Engineer: What is the target?

Analyst: A bacterial protein containing a pyridoxamine 5'-phosphate oxidase N-terminal domain, possibly just one domain of it. The binder is a nanobody.

Engineer: The target sequence is MTRAELLAFLRMHRLAVVSTVHGGAPQAAVVGIAVSDNLEIIFDTLTTSRKYQNLRADPHAALAIGWDAEQTAQVEGVADFPSGAEHAACKQVYFAAWPDGPTRETWPNIGYVRIRPNWARLSDFGAMPARIEEMTLP

The starting binder is QVQLVESGGGLVQAGGSLRLSCAASGSTSFLDFTGWYRQAPGKERELVAAIVTVSGEEYYADSVKGRFTISRDNAKNTVYLQMNSLKPEDTAVYYCAAVSDGRLPIYWGQGTQVTVSS

Predicted starting complex, target first:
């Protein structure tokens, strides 16, 4: 699997399940995602949400992306919260994927999370035999 | 399930005041904020004011700061928008909206017309 193949698969999907940690326990939520050319995964959420607070305390995250057609991606990575020029760049990526992004930007307590992947798996159970491809990212 | 019903719209002269009400039926404790949007003809809906469910923090669009006040009465499950010093550019359909985090649907009211004559 190449980086380009992973990027193409992730960009075919608009939703992800993000898993976060609270006091050692997992929690999950559905988020709308956008993926940069550098495979960074960006979503918006309210800064008062459990997922946002969890990632502020422990930035480790796992995502499941895509679950149709017997194919799925699993991504593990580390969250950060861009500021300045990086914040603007992340918003541009998010708005390109989500046309209502500029409207949502006016919501009280809106924030943006960037997941920087360090590991991914693409699974295709429709193939014979099943294909499972992994990669470590930078 | 949440249903939102707006009232209090109407015709008013510039410089006048109106108070909009948004009565909610059902539990609102799961919402992150309740707010007012407006839509003028040919324009996109814009958020005008919001009140955060947990903290009660108030947010206002720059165009209405100092003129509009959002408030709520938890006993009546109702959110209000007091609109003072109204201008012709405030003319729009005003919608109550209830919002939860993520990509969940926004709950919308039916809208109430506000018309400000010069």
């Amino acid at each position: 699997m190449t980086r380009a193949e992973l990027l193409a698969f992730l960009r075919m999907h608009r939703l992800a399940v993000v898993s976060t940690v609270h006091g050692g326990a997992p929690q999950a939520a559905v988020v709308g995602i956008a993926v940069s050319d550098n495979l960074e995964i960006i979503f918006d959420t309210l800064t008062t949400s459990r997922k946002y607070q969890n990632l502020r305390a422990d930035p480790h995250a796992a995502l499941a992306i895509g679950w149709d057609a017997e194919q799925t991606a699993q991504v593990e990575g580390v969250a950060d919260f861009p500021s300045g020029a990086e914040h603007a760049a992340c918003k541009q990526v998010y708005f390109a994927a989500w046309p209502d992004g500029p409207t949502r930007e006016t919501w009280p307590n809106i924030g943006y999370v960037r997941i920087r992947p360090n590991w991914a798996r693409l699974s295709d159970f429709g193939a014979m035999p099943a294909r499972i491809e992994e990669m470590t990212l930078p | 399930q949440v249903q939102l019903v707006e009232s209090g719209g109407g015709l008013v002269q510039a410089g006048g005041s109106l108070r909009l009400s948004c009565a909610a039926s059902g539990s609102t404790s799961f919402l992150d904020f309740t707010g007012w949007y407006r839509q003028a003809p040919g324009k996109e809906r814009e958020l005008v004011a919001a009140i955060v469910t947990v903290s009660g923090e108030e947010y206002y669009a720059d165009s209405v700061k100092g003129r509009f006040t959002i408030s709520r009465d938890n006993a009546k499950n109702t959110v209000y928008l007091q609109m003072n010093s109204l201008k012709p550019e405030d003319t729009a359909v005003y919608y109550c909206a209830a919002v939860s985090d993520g990509r969940l649907p926004i709950y919308w009211g039916q809208g109430t017309q506000v018309t400000v004559s010069s």

Numbering runs sequentially along each chain, without an antibody scheme. Where is the site?

Analyst: The binder's CDRs and framework meet the target's W107, P108 and N109 loop and the helix before it. CDR3 also reaches strand residues T45 and L46 and helical K51. All structures and binding outcomes here are predicted, not measured. Each candidate is compared with the template, the best design so far.

Engineer: Take D32N, V99T and D101E together. The binder's D32 rests on target L46, and V99 on W107. D101 hydrogen-bonds to T45 and the L46 backbone and forms a salt bridge with K51. Is this a weaker binder in prediction?

Analyst: Yes, predicted to be far weaker, with no reliable binding mode. Glutamate keeps the charge but may overshoot D101's partners, though none of these substitutions can be blamed individually.

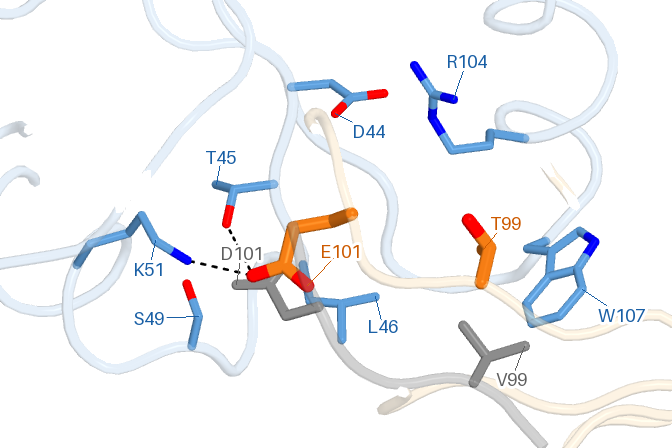
D101E and V99T near target T45, L46, K51 and W107, with old side chains gray, new ones orange and target residues blue. Each close-up shows one of several predicted models, with close polar atoms joined by dashes; only those that persist from model to model count as bonds in the text.

Engineer: The binder's S100, in CDR3, only grazes target W107. Does S100N favour predicted binding or disfavour it?

Analyst: It disfavours it in the prediction. Asparagine finds no lasting target contact. So little changes that the contacts don't explain the decline.

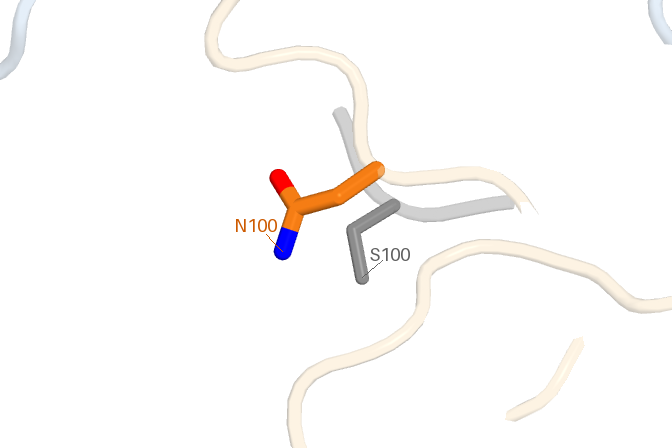
S100N, with no target residue close enough to draw.

Engineer: In CDR1, D32 lies against target L46. After D32W, is the binder predicted to bind more or less avidly?

Analyst: Less avidly, it seems, and its predicted placement becomes uncertain. Tryptophan might seem a natural partner for leucine, but its bulk may not fit here.

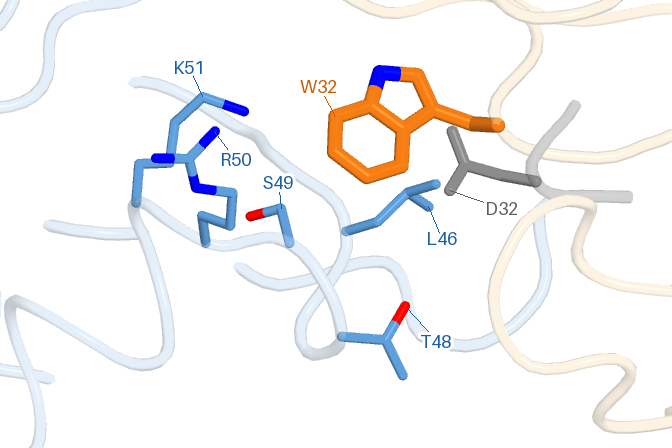
D32W beside target L46, S49 and K51.

Engineer: Next are V52G in CDR2, and G102D and P105R in CDR3. V52 touches target P108, G102's backbone hydrogen-bonds to target R104, and P105 has no regular partner. Statement: these would impair predicted recognition. True?

Analyst: Not true; recognition is predicted to improve, and this becomes the template. G52 and R105 make no stable target contact, and D102 only brushes K51. The binder shifts, bringing its F33 onto target L46, L104 onto V31 and I106 onto T103, while its R103 leaves L15, Y94 and W98. The reseating may explain the gain, but no substitution can be singled out.

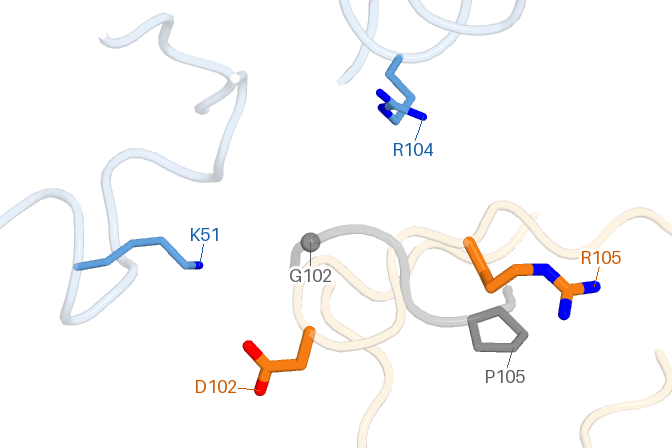
G102D and P105R near target K51 and R104.

Engineer: The binder's I106, in CDR3, now sits against target T103 and R104. Would you expect I106T to help engagement?

Analyst: No, it is predicted to hinder engagement. Threonine loses those helix contacts and only skims W107, so it probably gives up packing without compensation.

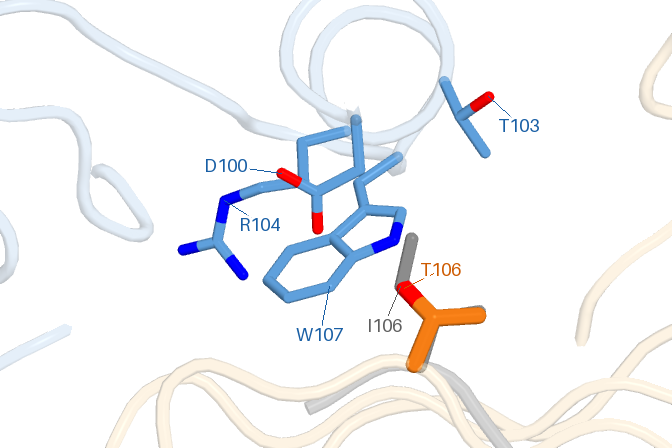
I106T near target T103, R104 and W107.

Engineer: Consider D32W and G35T in CDR1, with A97G in CDR3. D32 touches target L46, while G35 and A97 lie at the fringe of W107. Is predicted binding weaker?

Analyst: Yes, much weaker in prediction, without a convincing docked arrangement. D32W was unfavourable alone on the earlier template and may contribute, but the other substitutions' effects cannot be separated.

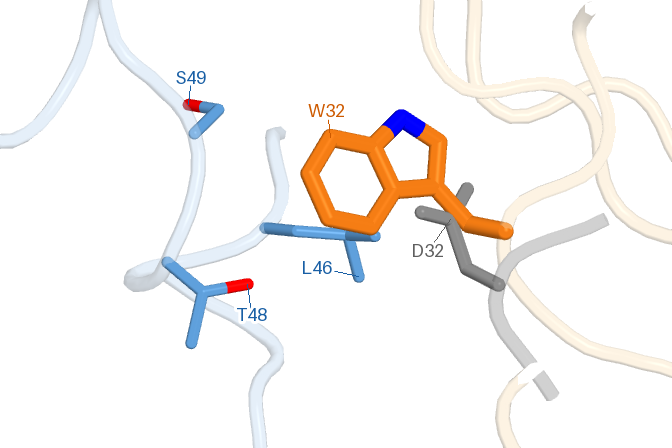
D32W near target L46, T48 and S49.

Engineer: What about F33I, T34Y and D101L? The binder's F33 covers target L46, W107 and P108, T34 grazes W107, and D101 bonds to T45, L46 and K51. Is predicted binding favoured or disfavoured?

Analyst: Strongly disfavoured, and the predicted complex is unreliable. Leucine cannot reproduce aspartate's side-chain hydrogen bonding or salt bridge. That is a plausible cause, although the CDR1 substitutions could matter too.

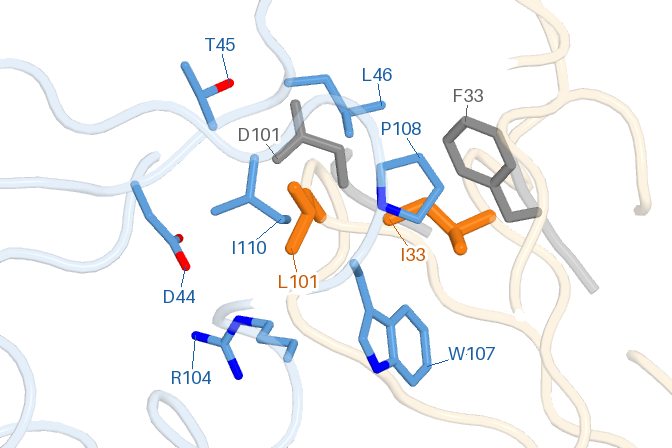
D101L and F33I near target T45, L46, W107 and P108.

Engineer: With F33L alone, replacing that ring against target L46, W107 and P108, is modelled binding more or less avid?

Analyst: Less avid, in the model. Leucine still meets W107 and P108 but no longer reaches L46. A broad aromatic face probably fills this space better.

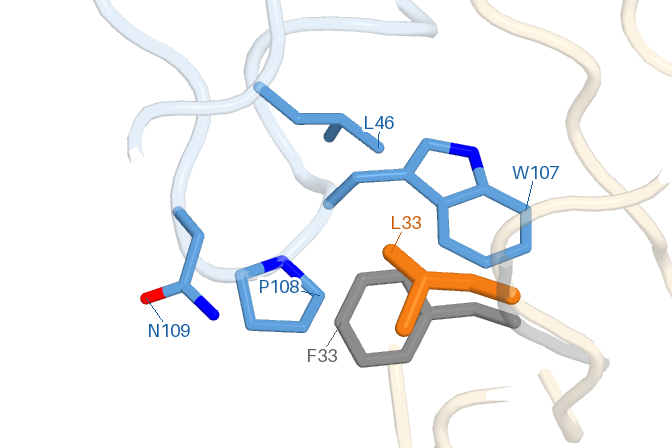
F33L beside target L46, W107 and P108.

Engineer: The binder's V99, in CDR3, leans on target W107. Statement: V99L would impair predicted recognition. True?

Analyst: Not true; predicted recognition improves, and V99L joins the template. Leucine keeps the W107 contact, and the binder's framework L47 and CDR3 A97 now press against that tryptophan too. The longer side chain seems to complete a snugger hydrophobic pocket.

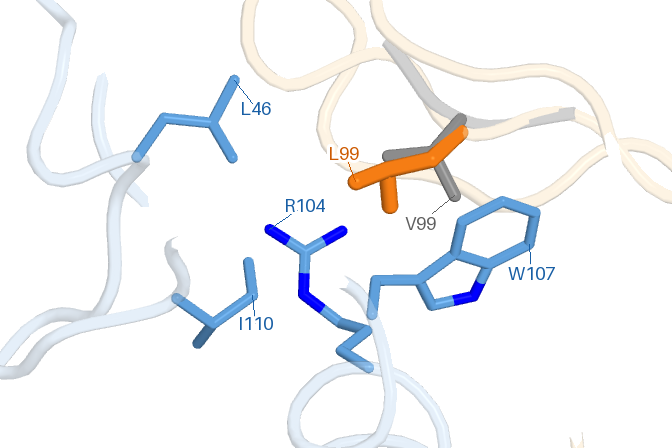
V99L near target L46, R104 and W107.

Engineer: On this template, the binder's I106 contacts target T103, R104 and W107. Would you expect I106T to help engagement here?

Analyst: Yes, it should help, according to the prediction, and it is carried forward. Threonine now lies against W107 and hydrogen-bonds to it. The same substitution was unfavourable before V99L, so leucine may position the tryptophan where the hydroxyl can reach it. A substitution's value can depend on its neighbours.

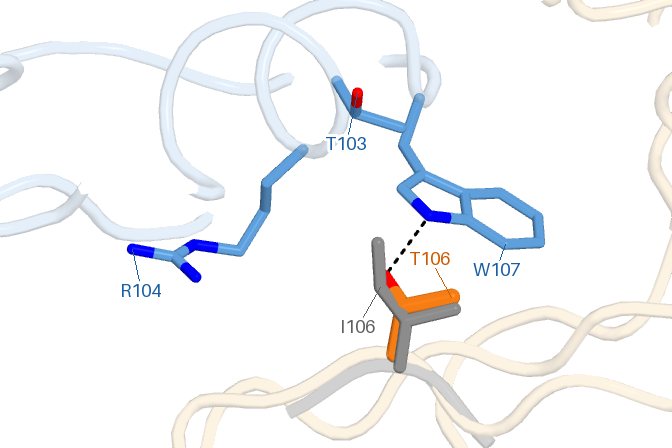
I106T beside target T103, R104 and W107.

Engineer: The binder's T34, in CDR1, has only glancing contact with target W107. Does T34N make a weaker binder in prediction?

Analyst: Not weaker, just about equivalent in prediction, so the template keeps threonine. Asparagine is equally marginal to W107, which suggests this position tolerates a modest polar exchange.

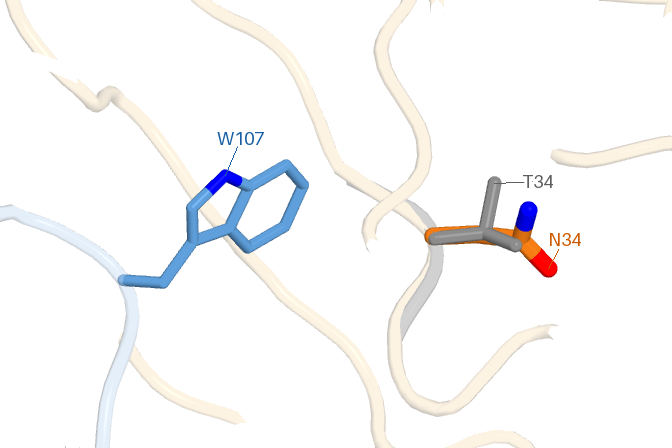
T34N near target W107.

Engineer: Its neighbour G35 also hardly meets target W107. Does G35L favour or disfavour predicted binding?

Analyst: It heavily disfavours it in the prediction. Leucine itself makes little contact, but the binder's Y37 loses its hydrogen bond and packing with W107, and L47 loses touch with that ring too. Glycine probably leaves room that the pocket needs.

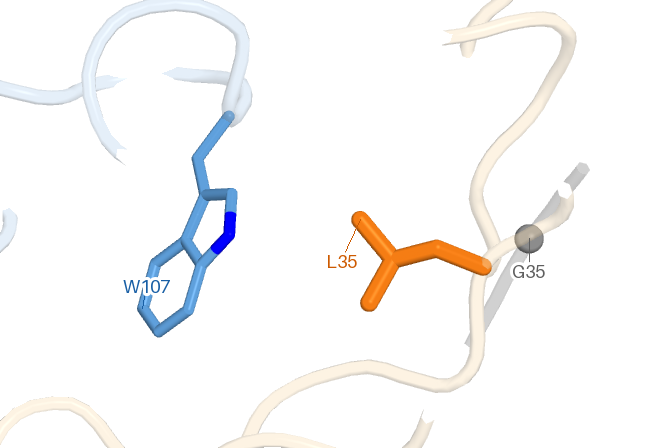
G35L near target W107.

Engineer: Now take A50I in CDR2, with A97W and L99Y. All the original residues touch target W107, with A50 also on P108 and L99 on R104. Is predicted binding more or less avid?

Analyst: Far less avid, the prediction says. The replacements all touch W107, Y99 exchanges R104 for L46, and the binder's F33 and L104 gain target L46 and V30. However, framework Y37 and L47 lose their packing on W107, and Y37 loses its hydrogen bond to target T106. Together, the larger residues probably overfill the pocket.

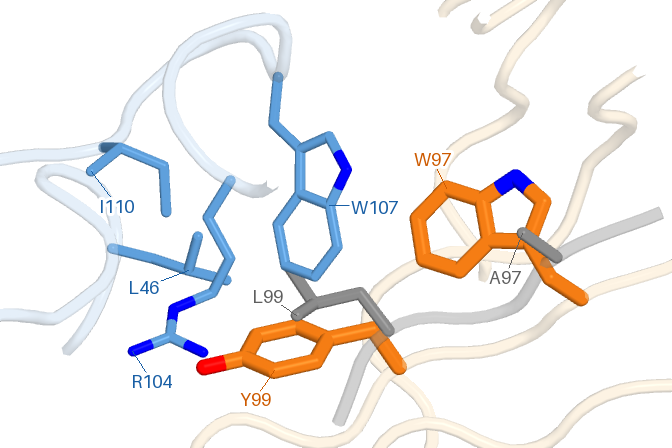
L99Y and A97W near target L46, R104 and W107.

Engineer: The binder's T106 touches and hydrogen-bonds to target W107. Statement: T106V would impair predicted recognition. True?

Analyst: True, recognition is predicted to suffer. Valine has nearly the same shape and still contacts W107, but has a methyl in place of the hydroxyl. That points to the hydrogen bond as threonine's advantage on this template.

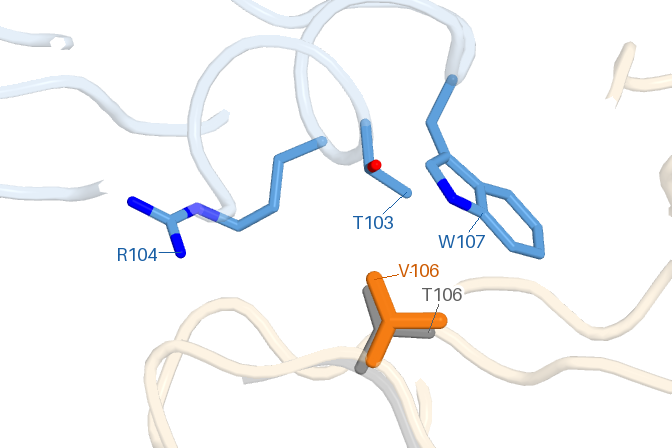
T106V beside target T103, R104 and W107.

Engineer: The binder's A50 nestles against target W107 and P108. Would you expect A50I alone to help engagement?

Analyst: No, it is predicted to hinder engagement severely. Isoleucine keeps both contacts and the binder's L104 gains target V30, but W107 loses its contact with binder L47 and its hydrogen bond with binder T106. The extra bulk probably displaces the tryptophan, and may account for much of the decline when combined with A97W and L99Y.

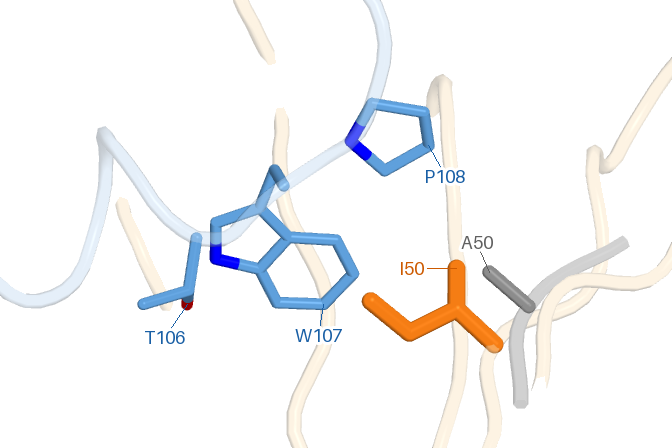
A50I beside target T106, W107 and P108.

Engineer: Consider F33M, G35N and D101N. F33 lies on target W107 and P108, and G35 skirts W107. D101 bonds to T45, L46 and K51, though it sits near the target's like-charged D44. Is predicted binding weaker?

Analyst: Yes, predicted to be far weaker, with no trustworthy placement. Neutral asparagine might ease repulsion from D44, but forfeits the K51 salt bridge. Losing the ring at 33 and filling the space at 35 could also contribute.

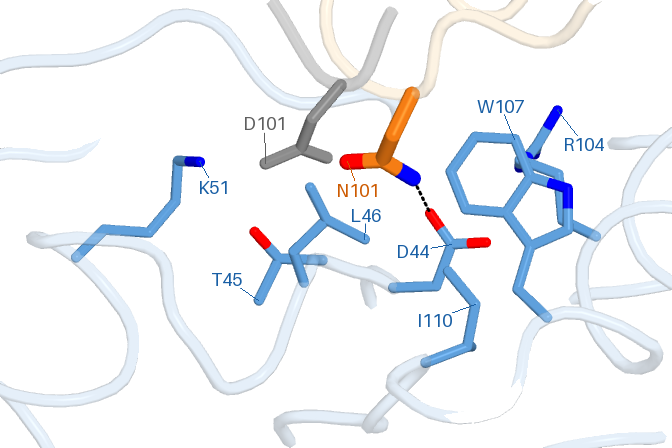
D101N near target D44, T45, L46 and K51.

Engineer: Which design comes out best overall?

Analyst: The one carrying V52G, V99L, G102D, P105R and I106T. It is predicted to bind far better than the start, with a confidently modelled interface.

Its sequence is QVQLVESGGGLVQAGGSLRLSCAASGSTSFLDFTGWYRQAPGKERELVAAIGTVSGEEYYADSVKGRFTISRDNAKNTVYLQMNSLKPEDTAVYYCAALSDDRLRTYWGQGTQVTVSS

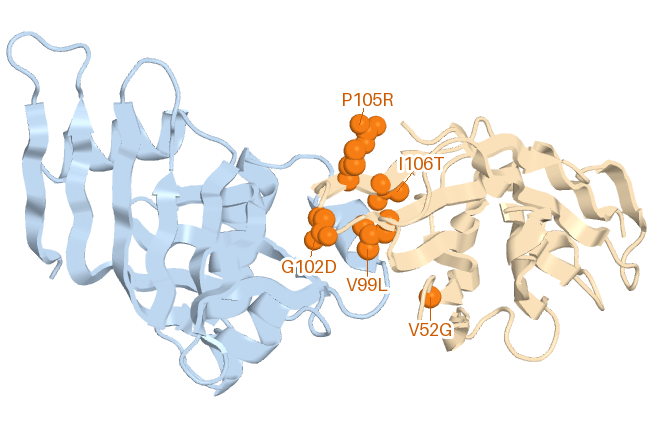
The whole final complex, with the target pale blue, the binder pale orange and side chains that differ from the start as orange spheres.

Engineer: So what does this target want from a binder?

Analyst: The predictions favour a close-fitting pocket around the target's W107 and P108. On the binder, that means aromatic F33, hydrophobic L47 and L99, and small residues at 35 and 50, with A97 also lining the pocket. Framework Y37 hydrogen-bonds to target T106 and W107, and Y59 to N109. A hydroxyl at binder position 106 is favoured once L99 is present.

Beside the pocket, the predictions support keeping D101 against target T45, L46 and K51, although it was only ever replaced alongside other residues. The binder's L104 adds hydrophobic contact with target V31 and G32.

They argue against tryptophan at binder position 32, leucine at 33, asparagine at 100 and, most clearly, bulk at 35 or 50, where a larger side chain appears to cost W107 the partners it already has.